Biochemist: The target is a putative thioesterase domain-containing protein from Chitinimonas, possibly just one domain of it: MQKDWQTLLHASIPLAQAMQVRVQAQPDGRLALTVPLAPNRNDKGTGFGGSLATLATLAGWVETQRQLDQAGLGEGVEIVIQRGETEYLLPAEADFCACVLPLTAEDSERFCRLFARRGLARLTLQVALYCGELLVARFRGDYVAKRADGT

The starting design is a 70-residue minibinder: GLSKEEKKELRKEMKKLAEEIVKIFFPQGIFALVDAADAVVDQLPDEAEEEYNKQFHKALKKAEKEAKKQ

Predicted structure:
């Protein structure tokens, strides 16, 4: 059964609904999170920096959960961001999306192994923000996953 | 590898270490705890790391159970 990330985000995080986040699967199995410009605009009519950072934050949050789901570890998990850093490169003049950069197999395996053994693990993710083909921002997030019920 | 007696001593040492880390950092919140746990792992040889992580998980579950009773 395929998880409905878009519905989950909108139900769990009211801001994602206000931003009108859409979630689309990519051919390689990774997810892209997209928003229309209009509800996410700044006073100059381009993408609001806060919305860009938030979209990237959400993308990393989804990817962290997805990593655990794929490893069979995704039930009863709480995921919170510890650190987020956004570098703004160009104005977003249209709808924009956040795409999580691929993890190496080594980093993915280490994260899932530590979580399985320890019930607490940190995953660092890189996210690219695009307006069309144009890279408009970069984001780096450190996400902490914890087992909700320690039984 | 390690003898049966060396594994038993390793478990005892890693249990003590993990319990101390959880005792100190669990009350400070999840970010302090994960930072401390990772710092310990970074300093351990591979064979000790696995045992430490198992003992840490047990200590964490125990601390969460005690906090819930409060």
């Amino acid at each position: 059964m395929q998880k409905d990330w878009q519905t989950l985000l909108h139900a769990s995080i009211p801001l994602a609904q206000a931003m009108q986040v859409r979630v689309q699967a990519q051919p390689d199995g990774r997810l892209a999170l997209t928003v229309p410009l209009a509800p996410n605009r700044n006073d100059k009519g381009t993408g609001f920096g806060g919305s860009l950072a938030t979209l990237a934050t959400l993308a990393g949050w989804v990817e962290t959960q997805r990593q655990l789901d794929q490893a069979g570890l995704g039930e009863g998990v709480e995921i919170v961001i510890q650190r987020g850093e956004t570098e703004y490169l160009l104005p977003a003049e249209a709808d924009f999306c956040a795409c999580v950069l691929p993890l190496t197999a080594e980093d993915s395996e280490r994260f899932c192994r530590l979580f399985a053994r320890r019930g607490l693990a940190r995953l660092t993710l890189q996210v690219a923000l695009y307006c069309g083909e144009l890279l408009v921002a970069r984001f780096r997030g450190d996400y902490v996953a914890k087992r909700a019920d320690g039984t | 590898g390690l003898s049966k007696e060396e594994k038993k001593e390793l478990r005892k040492e890693m249990k003590k270490l993990a319990e101390e880390i959880v005792k100190i950092f669990f009350p400070q919140g999840i970010f302090a705890l994960v930072d401390a746990a990772d710092a310990v792992v970074d300093q351990l040889p591979d064979e000790a790391e696995e045992e430490y992580n198992k003992q840490f998980h047990k200590a964490l579950k125990k601390a969460e159970k005690e906090a819930k009773k409060q």

Where do they meet?

Structural biologist: The binder's second and third helices cover a site spanning strands and a helix. The target offers hydrophobic residues, including Val80, Ile81, Leu120 and Val144, alongside positively charged Arg113, Arg117, Arg118, Arg122 and Lys146. All structures here, and all judgments of whether binding rises, falls or holds, are computed rather than measured.

Biochemist: What does Phe31Tyr + Leu33Phe + Glu50Asn + Phe56Arg do to the binder?

Structural biologist: Predicted affinity decreases sharply, and no reliable complex emerges. Originally, Phe31 rests against the target's Val80, Ile81, Gln82 and Val144, Leu33 and Phe56 touch Leu120, and Glu50 pairs with Arg117. Removing an acid and adding arginine beside the target's Arg118 may be electrostatically costly.

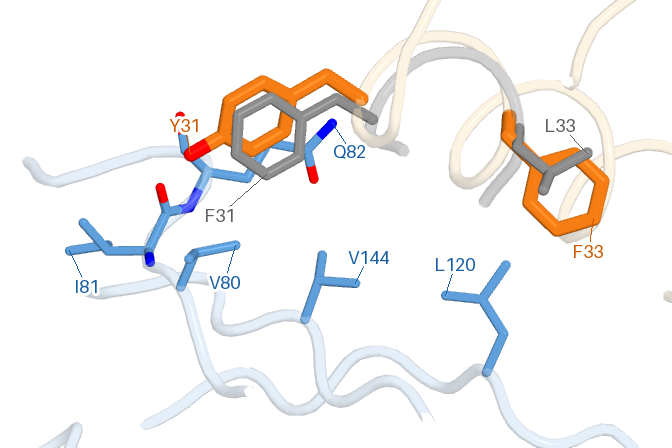
Phe31Tyr and Leu33Phe overlaid on the earlier pose near Val80, Leu120 and Val144, with old side chains gray, new ones orange and target residues blue. The close-ups each come from a single predicted structure, whose polar contacts are dashed; a bond that most other predictions lack is treated as absent in the text.

Biochemist: And Phe31Asn + Leu33Phe + Asn53Asp + Leu60Phe?

Structural biologist: This mutant is far inferior by the score, with an uncertain placement. In the third helix, Asn53 lay against the target's Arg118, while Leu60 only grazed the site. Small, polar asparagine probably cannot replace the ring at 31, though no change is isolated.

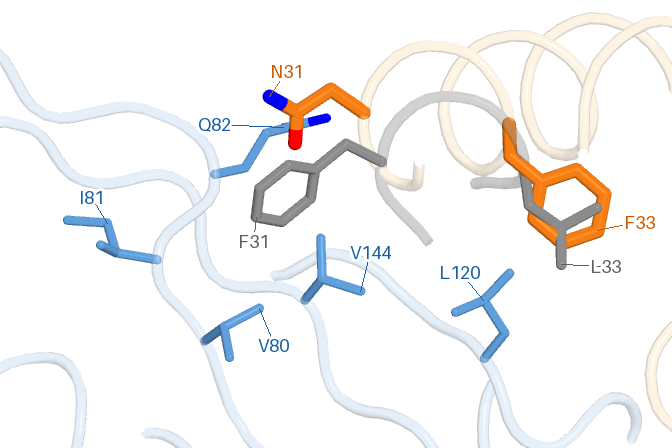
Phe31Asn and Leu33Phe with the target's Val80, Ile81, Leu120 and Val144.

Biochemist: What about Phe31Met + Asp38Ser + Asn53Asp + Glu64Asn?

Structural biologist: It is predicted to be very damaging, leaving no dependable pose. Methionine stays hydrophobic, but neutral replacements cannot make the salt bridges from Asp38 to the target's Arg118 and Arg122, or from Glu64 to Lys146.

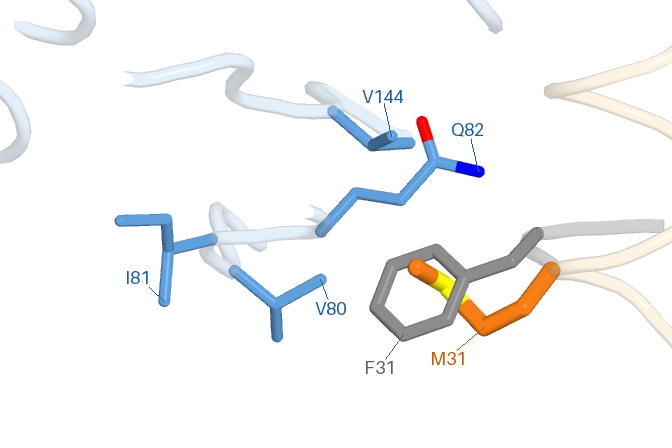
Phe31Met beside the target's Val80, Ile81, Gln82 and Val144.

Biochemist: How does Phe31Pro + Asp35Ser + Asn53Met + Glu64Asp fare?

Structural biologist: Predicted affinity decreases greatly, and the docking is unresolved. Proline could distort the second helix, while serine lacks the reach and charge with which Asp35 hydrogen-bonds to the target's Gln82 and pairs with Arg122.

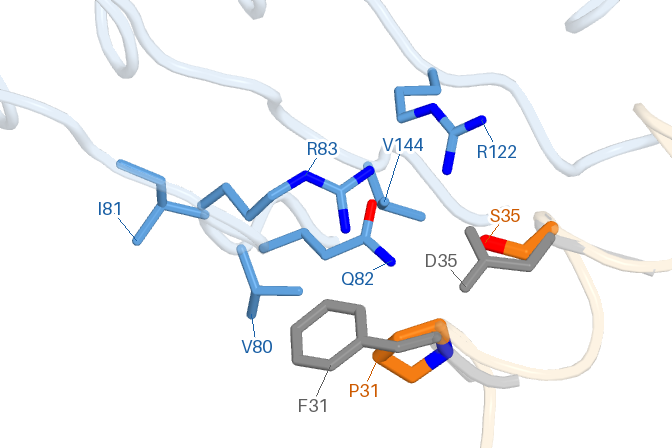
Phe31Pro and Asp35Ser superimposed on the earlier pose near the target's Gln82, Arg122 and Val144.

Biochemist: And Lys61Ser alone?

Structural biologist: By the score it is far inferior, and the binder has no convincing placement. Lys61, in the third helix, only brushes the target's Thr151, so contacts don't explain this.

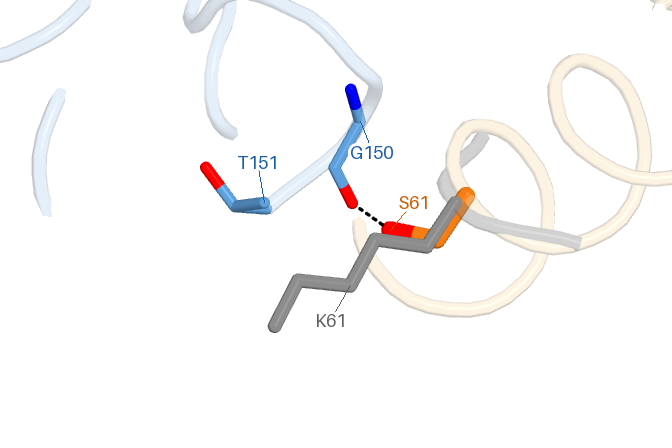
Lys61Ser near the target's Gly150 and Thr151.

Biochemist: What happens with Leu33Glu + Val34His + Glu49Gln + Glu64Met?

Structural biologist: The set is predicted to be severely damaging, with no trustworthy complex. Leu33 and Val34 both cover the target's Leu120, and Val34 also meets Ala121 and Val144, so polar replacements probably fit poorly. The acids that paired with Arg113 and Lys146 disappear too.

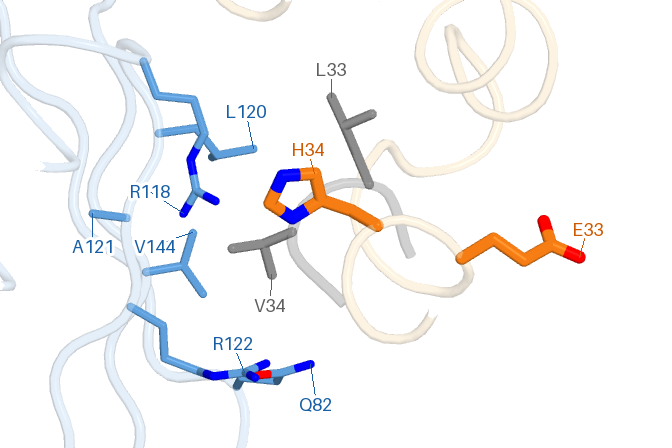
Val34His and Leu33Glu laid onto the earlier pose around the target's Leu120, Ala121 and Val144.

Biochemist: Then Phe31Ser + Ala37Tyr?

Structural biologist: Predicted affinity decreases steeply, and the pose becomes uncertain. Serine may leave the patch under Phe31 uncovered, while tyrosine may crowd the target's Arg118, which Ala37 sits against.

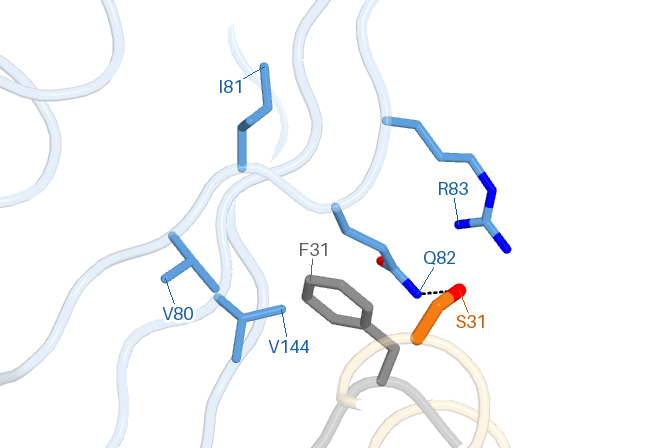
Phe31Ser with the target's Val80, Ile81, Gln82 and Val144.

Biochemist: What about Ala37Leu + Glu50Gln?

Structural biologist: That mutant is much inferior by the score and lacks a reliable pose. Again position 37 grows, and glutamine keeps Glu50's shape without the charge that pairs with the target's Arg117. Either could be responsible.

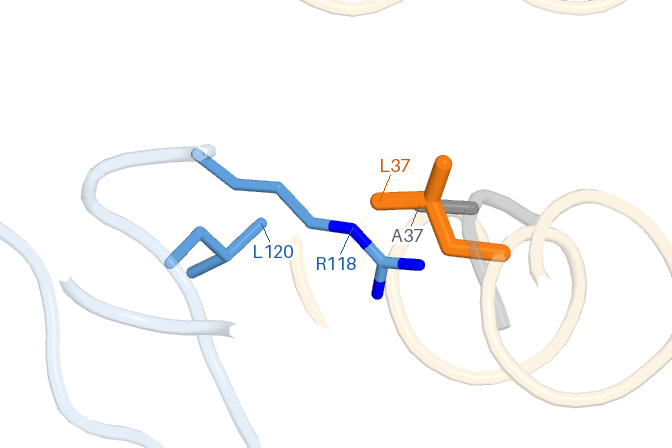
Ala37Leu beside the target's Arg118 and Leu120.

Biochemist: And Phe31Leu + Lys61Met?

Structural biologist: Predicted affinity decreases, though less drastically. Leu31 keeps the target's Gln82 and Val144 but misses Val80 and Ile81, suggesting the ring's reach matters. Met61 grazes Thr151 as lysine did, and Glu50 stops packing against Arg117. The starting design remains the current lead.

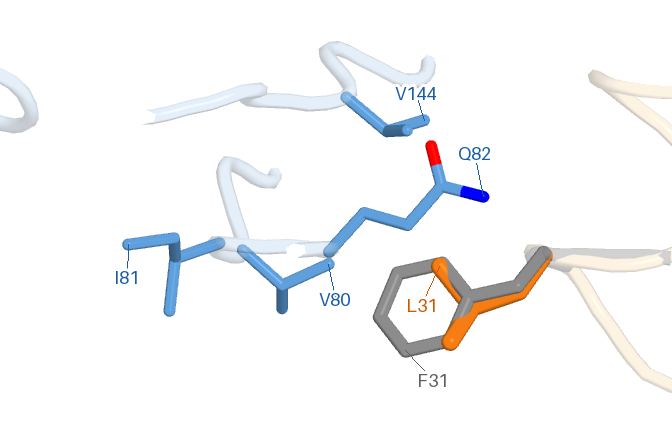
Phe31Leu with the target's Val80, Ile81, Gln82 and Val144.

Biochemist: What does Phe56Tyr do?

Structural biologist: It is predicted to be advantageous and becomes the current lead. The ring stays against the target's Arg118 but leaves Leu120, as does the binder's Leu33. Glu49 loses its salt bridge to Arg113, while Glu64 now touches Asp149. Those shifts don't readily explain the gain.

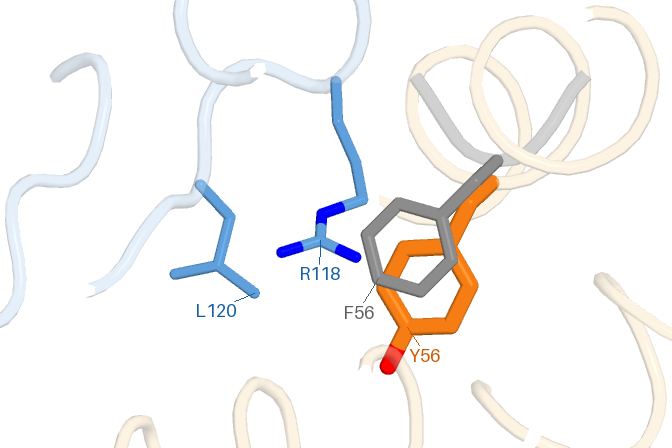
Phe56Tyr next to the target's Arg118 and Leu120.

Biochemist: On that background, what about Ile30Tyr + Phe31Asn + Val34Phe + Glu50Asp?

Structural biologist: Predicted affinity decreases heavily, with no credible docking. Ile30 and Val34 both lie on the target's Leu120 and Val144, where aromatic rings may be too bulky. Phe31's ring is also gone, and aspartate has less reach toward Arg117.

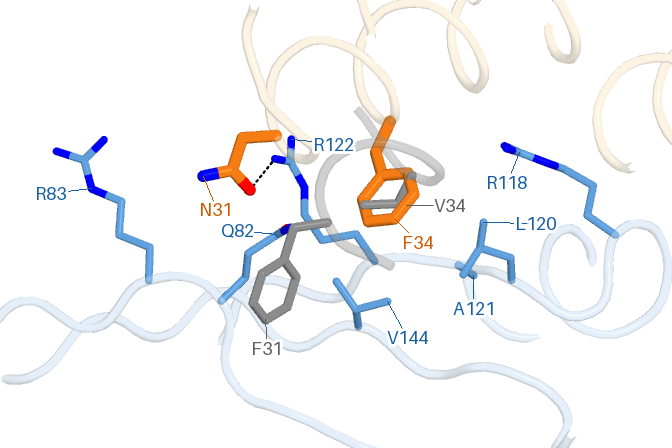
Val34Phe and Phe31Asn near the target's Gln82, Leu120 and Val144.

Biochemist: And Lys15Glu?

Structural biologist: It is predicted to be highly damaging, and the pose is indeterminate. Lys15, in the first helix, has no persistent target contact, so the interface offers no explanation.

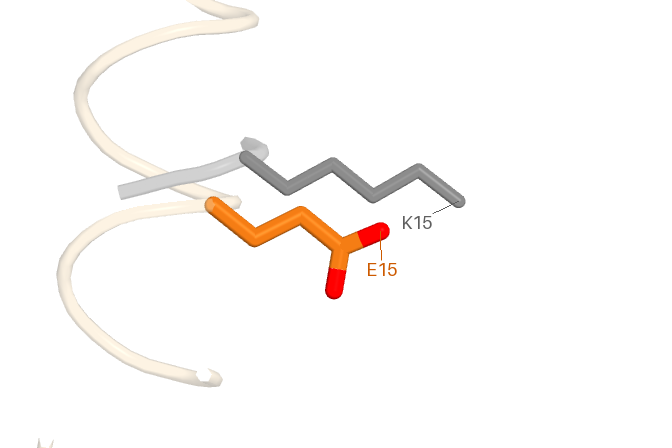
Lys15Glu, with no target residue close enough to be drawn.

Biochemist: How about Val41Thr?

Structural biologist: It is inferior to the current lead by the score. Val41, in the second helix, only skims the target's Arg118; threonine is similar in size and hydrogen-bonds to it. A new hydrogen bond evidently doesn't guarantee a gain.

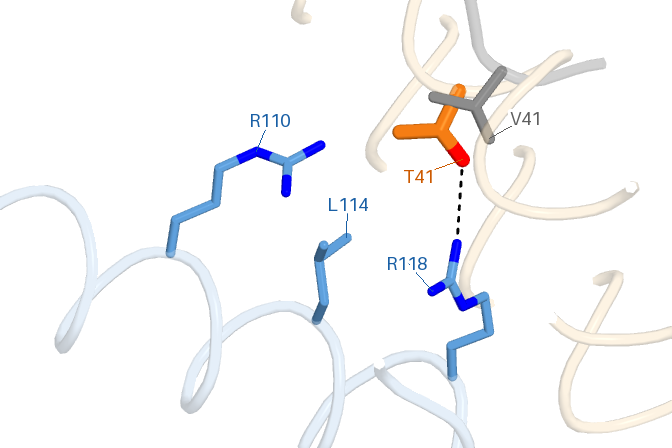
Val41Thr with the target's Arg110, Leu114 and Arg118.

Biochemist: What about Leu60Tyr?

Structural biologist: Predicted affinity decreases sharply, and no pose is well supported. In the current lead, Leu60 nestles against the target's Leu120. A rigid aromatic ring may not fit there, consistent with the earlier mutant containing Leu60Phe.

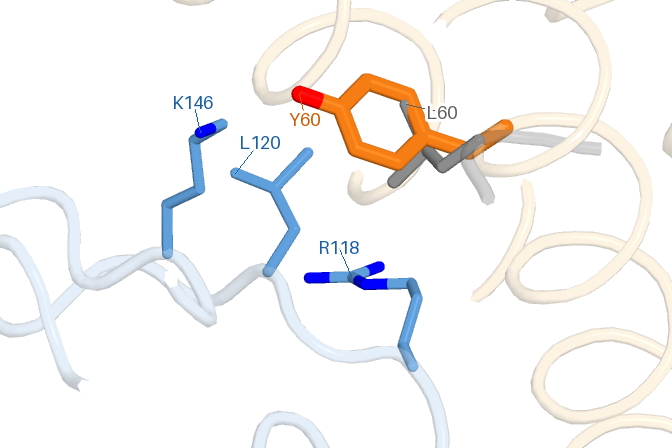
Leu60Tyr near the target's Arg118, Leu120 and Lys146.

Biochemist: And Phe25Tyr + Asn53Ser + Tyr56Phe + Leu60Met?

Structural biologist: This mutant is superior by the score and becomes the current lead. Restored Phe56 regains the target's Leu120, flexible Met60 covers both Gly119 and Leu120, and Ser53 keeps asparagine's contacts with Arg117 and Arg118. Position 25 remains without a steady target contact.

Elsewhere, Leu33 returns to Leu120, Val41 meets Leu114, and Asp42 forms a salt bridge with Arg110, while Ile30, Val34 and Glu64 lose contact with Val144, Arg122 and Asp149, respectively. Fuller coverage of Leu120 may help, but no single change can take the credit.

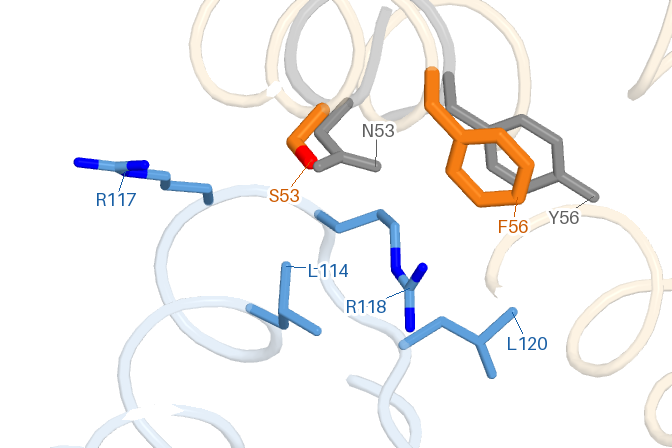
Asn53Ser and Tyr56Phe with the target's Arg117, Arg118 and Leu120.

Biochemist: What does Ile24Lys + Val41Thr do?

Structural biologist: Predicted affinity increases, and both changes are carried forward. Thr41 keeps valine's contact with the target's Leu114 and hydrogen-bonds to Arg118, which now also bonds to the binder's Ala37 backbone. Neither residue at 24 touches the target consistently. Since Val41Thr alone was inferior earlier, the difference could come from Lys24 or the altered background.

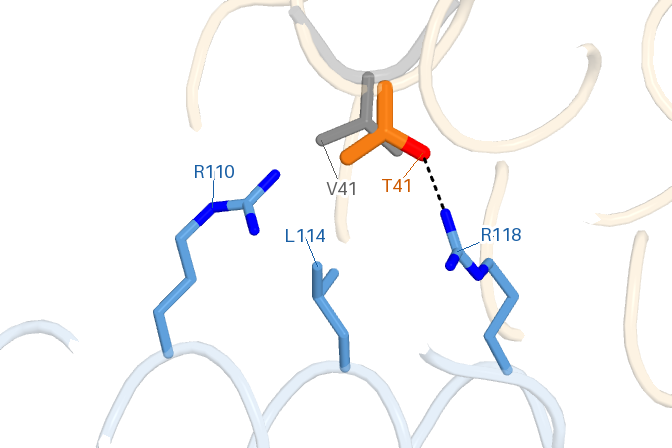
Val41Thr amid the target's Arg110, Leu114 and Arg118.

Biochemist: Which design is best overall?

Structural biologist: That last mutant, carrying Ile24Lys + Phe25Tyr + Val41Thr + Asn53Ser + Leu60Met relative to the start. Its predicted affinity is far higher, and its interface is modelled with confidence: GLSKEEKKELRKEMKKLAEEIVKKYFPQGIFALVDAADAVTDQLPDEAEEEYSKQFHKAMKKAEKEAKKQ

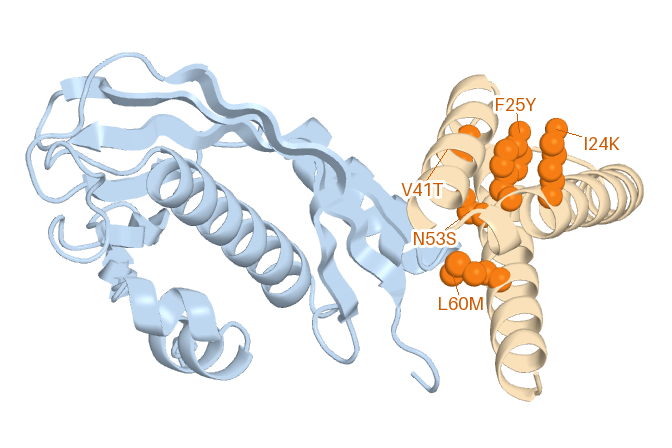
The final complex, target pale blue and binder pale orange, with side chains that differ from the start as orange spheres.

Biochemist: So what does this target want from a binder?

Structural biologist: The predictions favor a hydrophobic center edged with acids. Phe31 spans the target's Val80, Ile81, Gln82 and Val144; every mutant replacing it was inferior, although each carried other changes. Ile30, Leu33, Val34, Phe56 and Met60 gather around the target's Leu120, with tyrosine also acceptable at 56.

Around them, the binder's Asp35 and Asp38 pair with Arg122, Asp38 with Arg118, Asp42 with Arg110, Glu49 and Glu50 with Arg117, and Glu64 with Lys146. Lys68 complements the target's Asp149, and His57 hydrogen-bonds to the Arg117 backbone. Small Ala37 and Ser53 sit against Arg118, joined by Thr41, whose value may depend on context.

The predictions argue against tyrosine at 60 and, less cleanly, against bulk at 34 or 37, polar residues in the center, and neutralizing the acids. They also favor keeping the binder's Lys15 and Lys61, even though these make little or no contact with the target.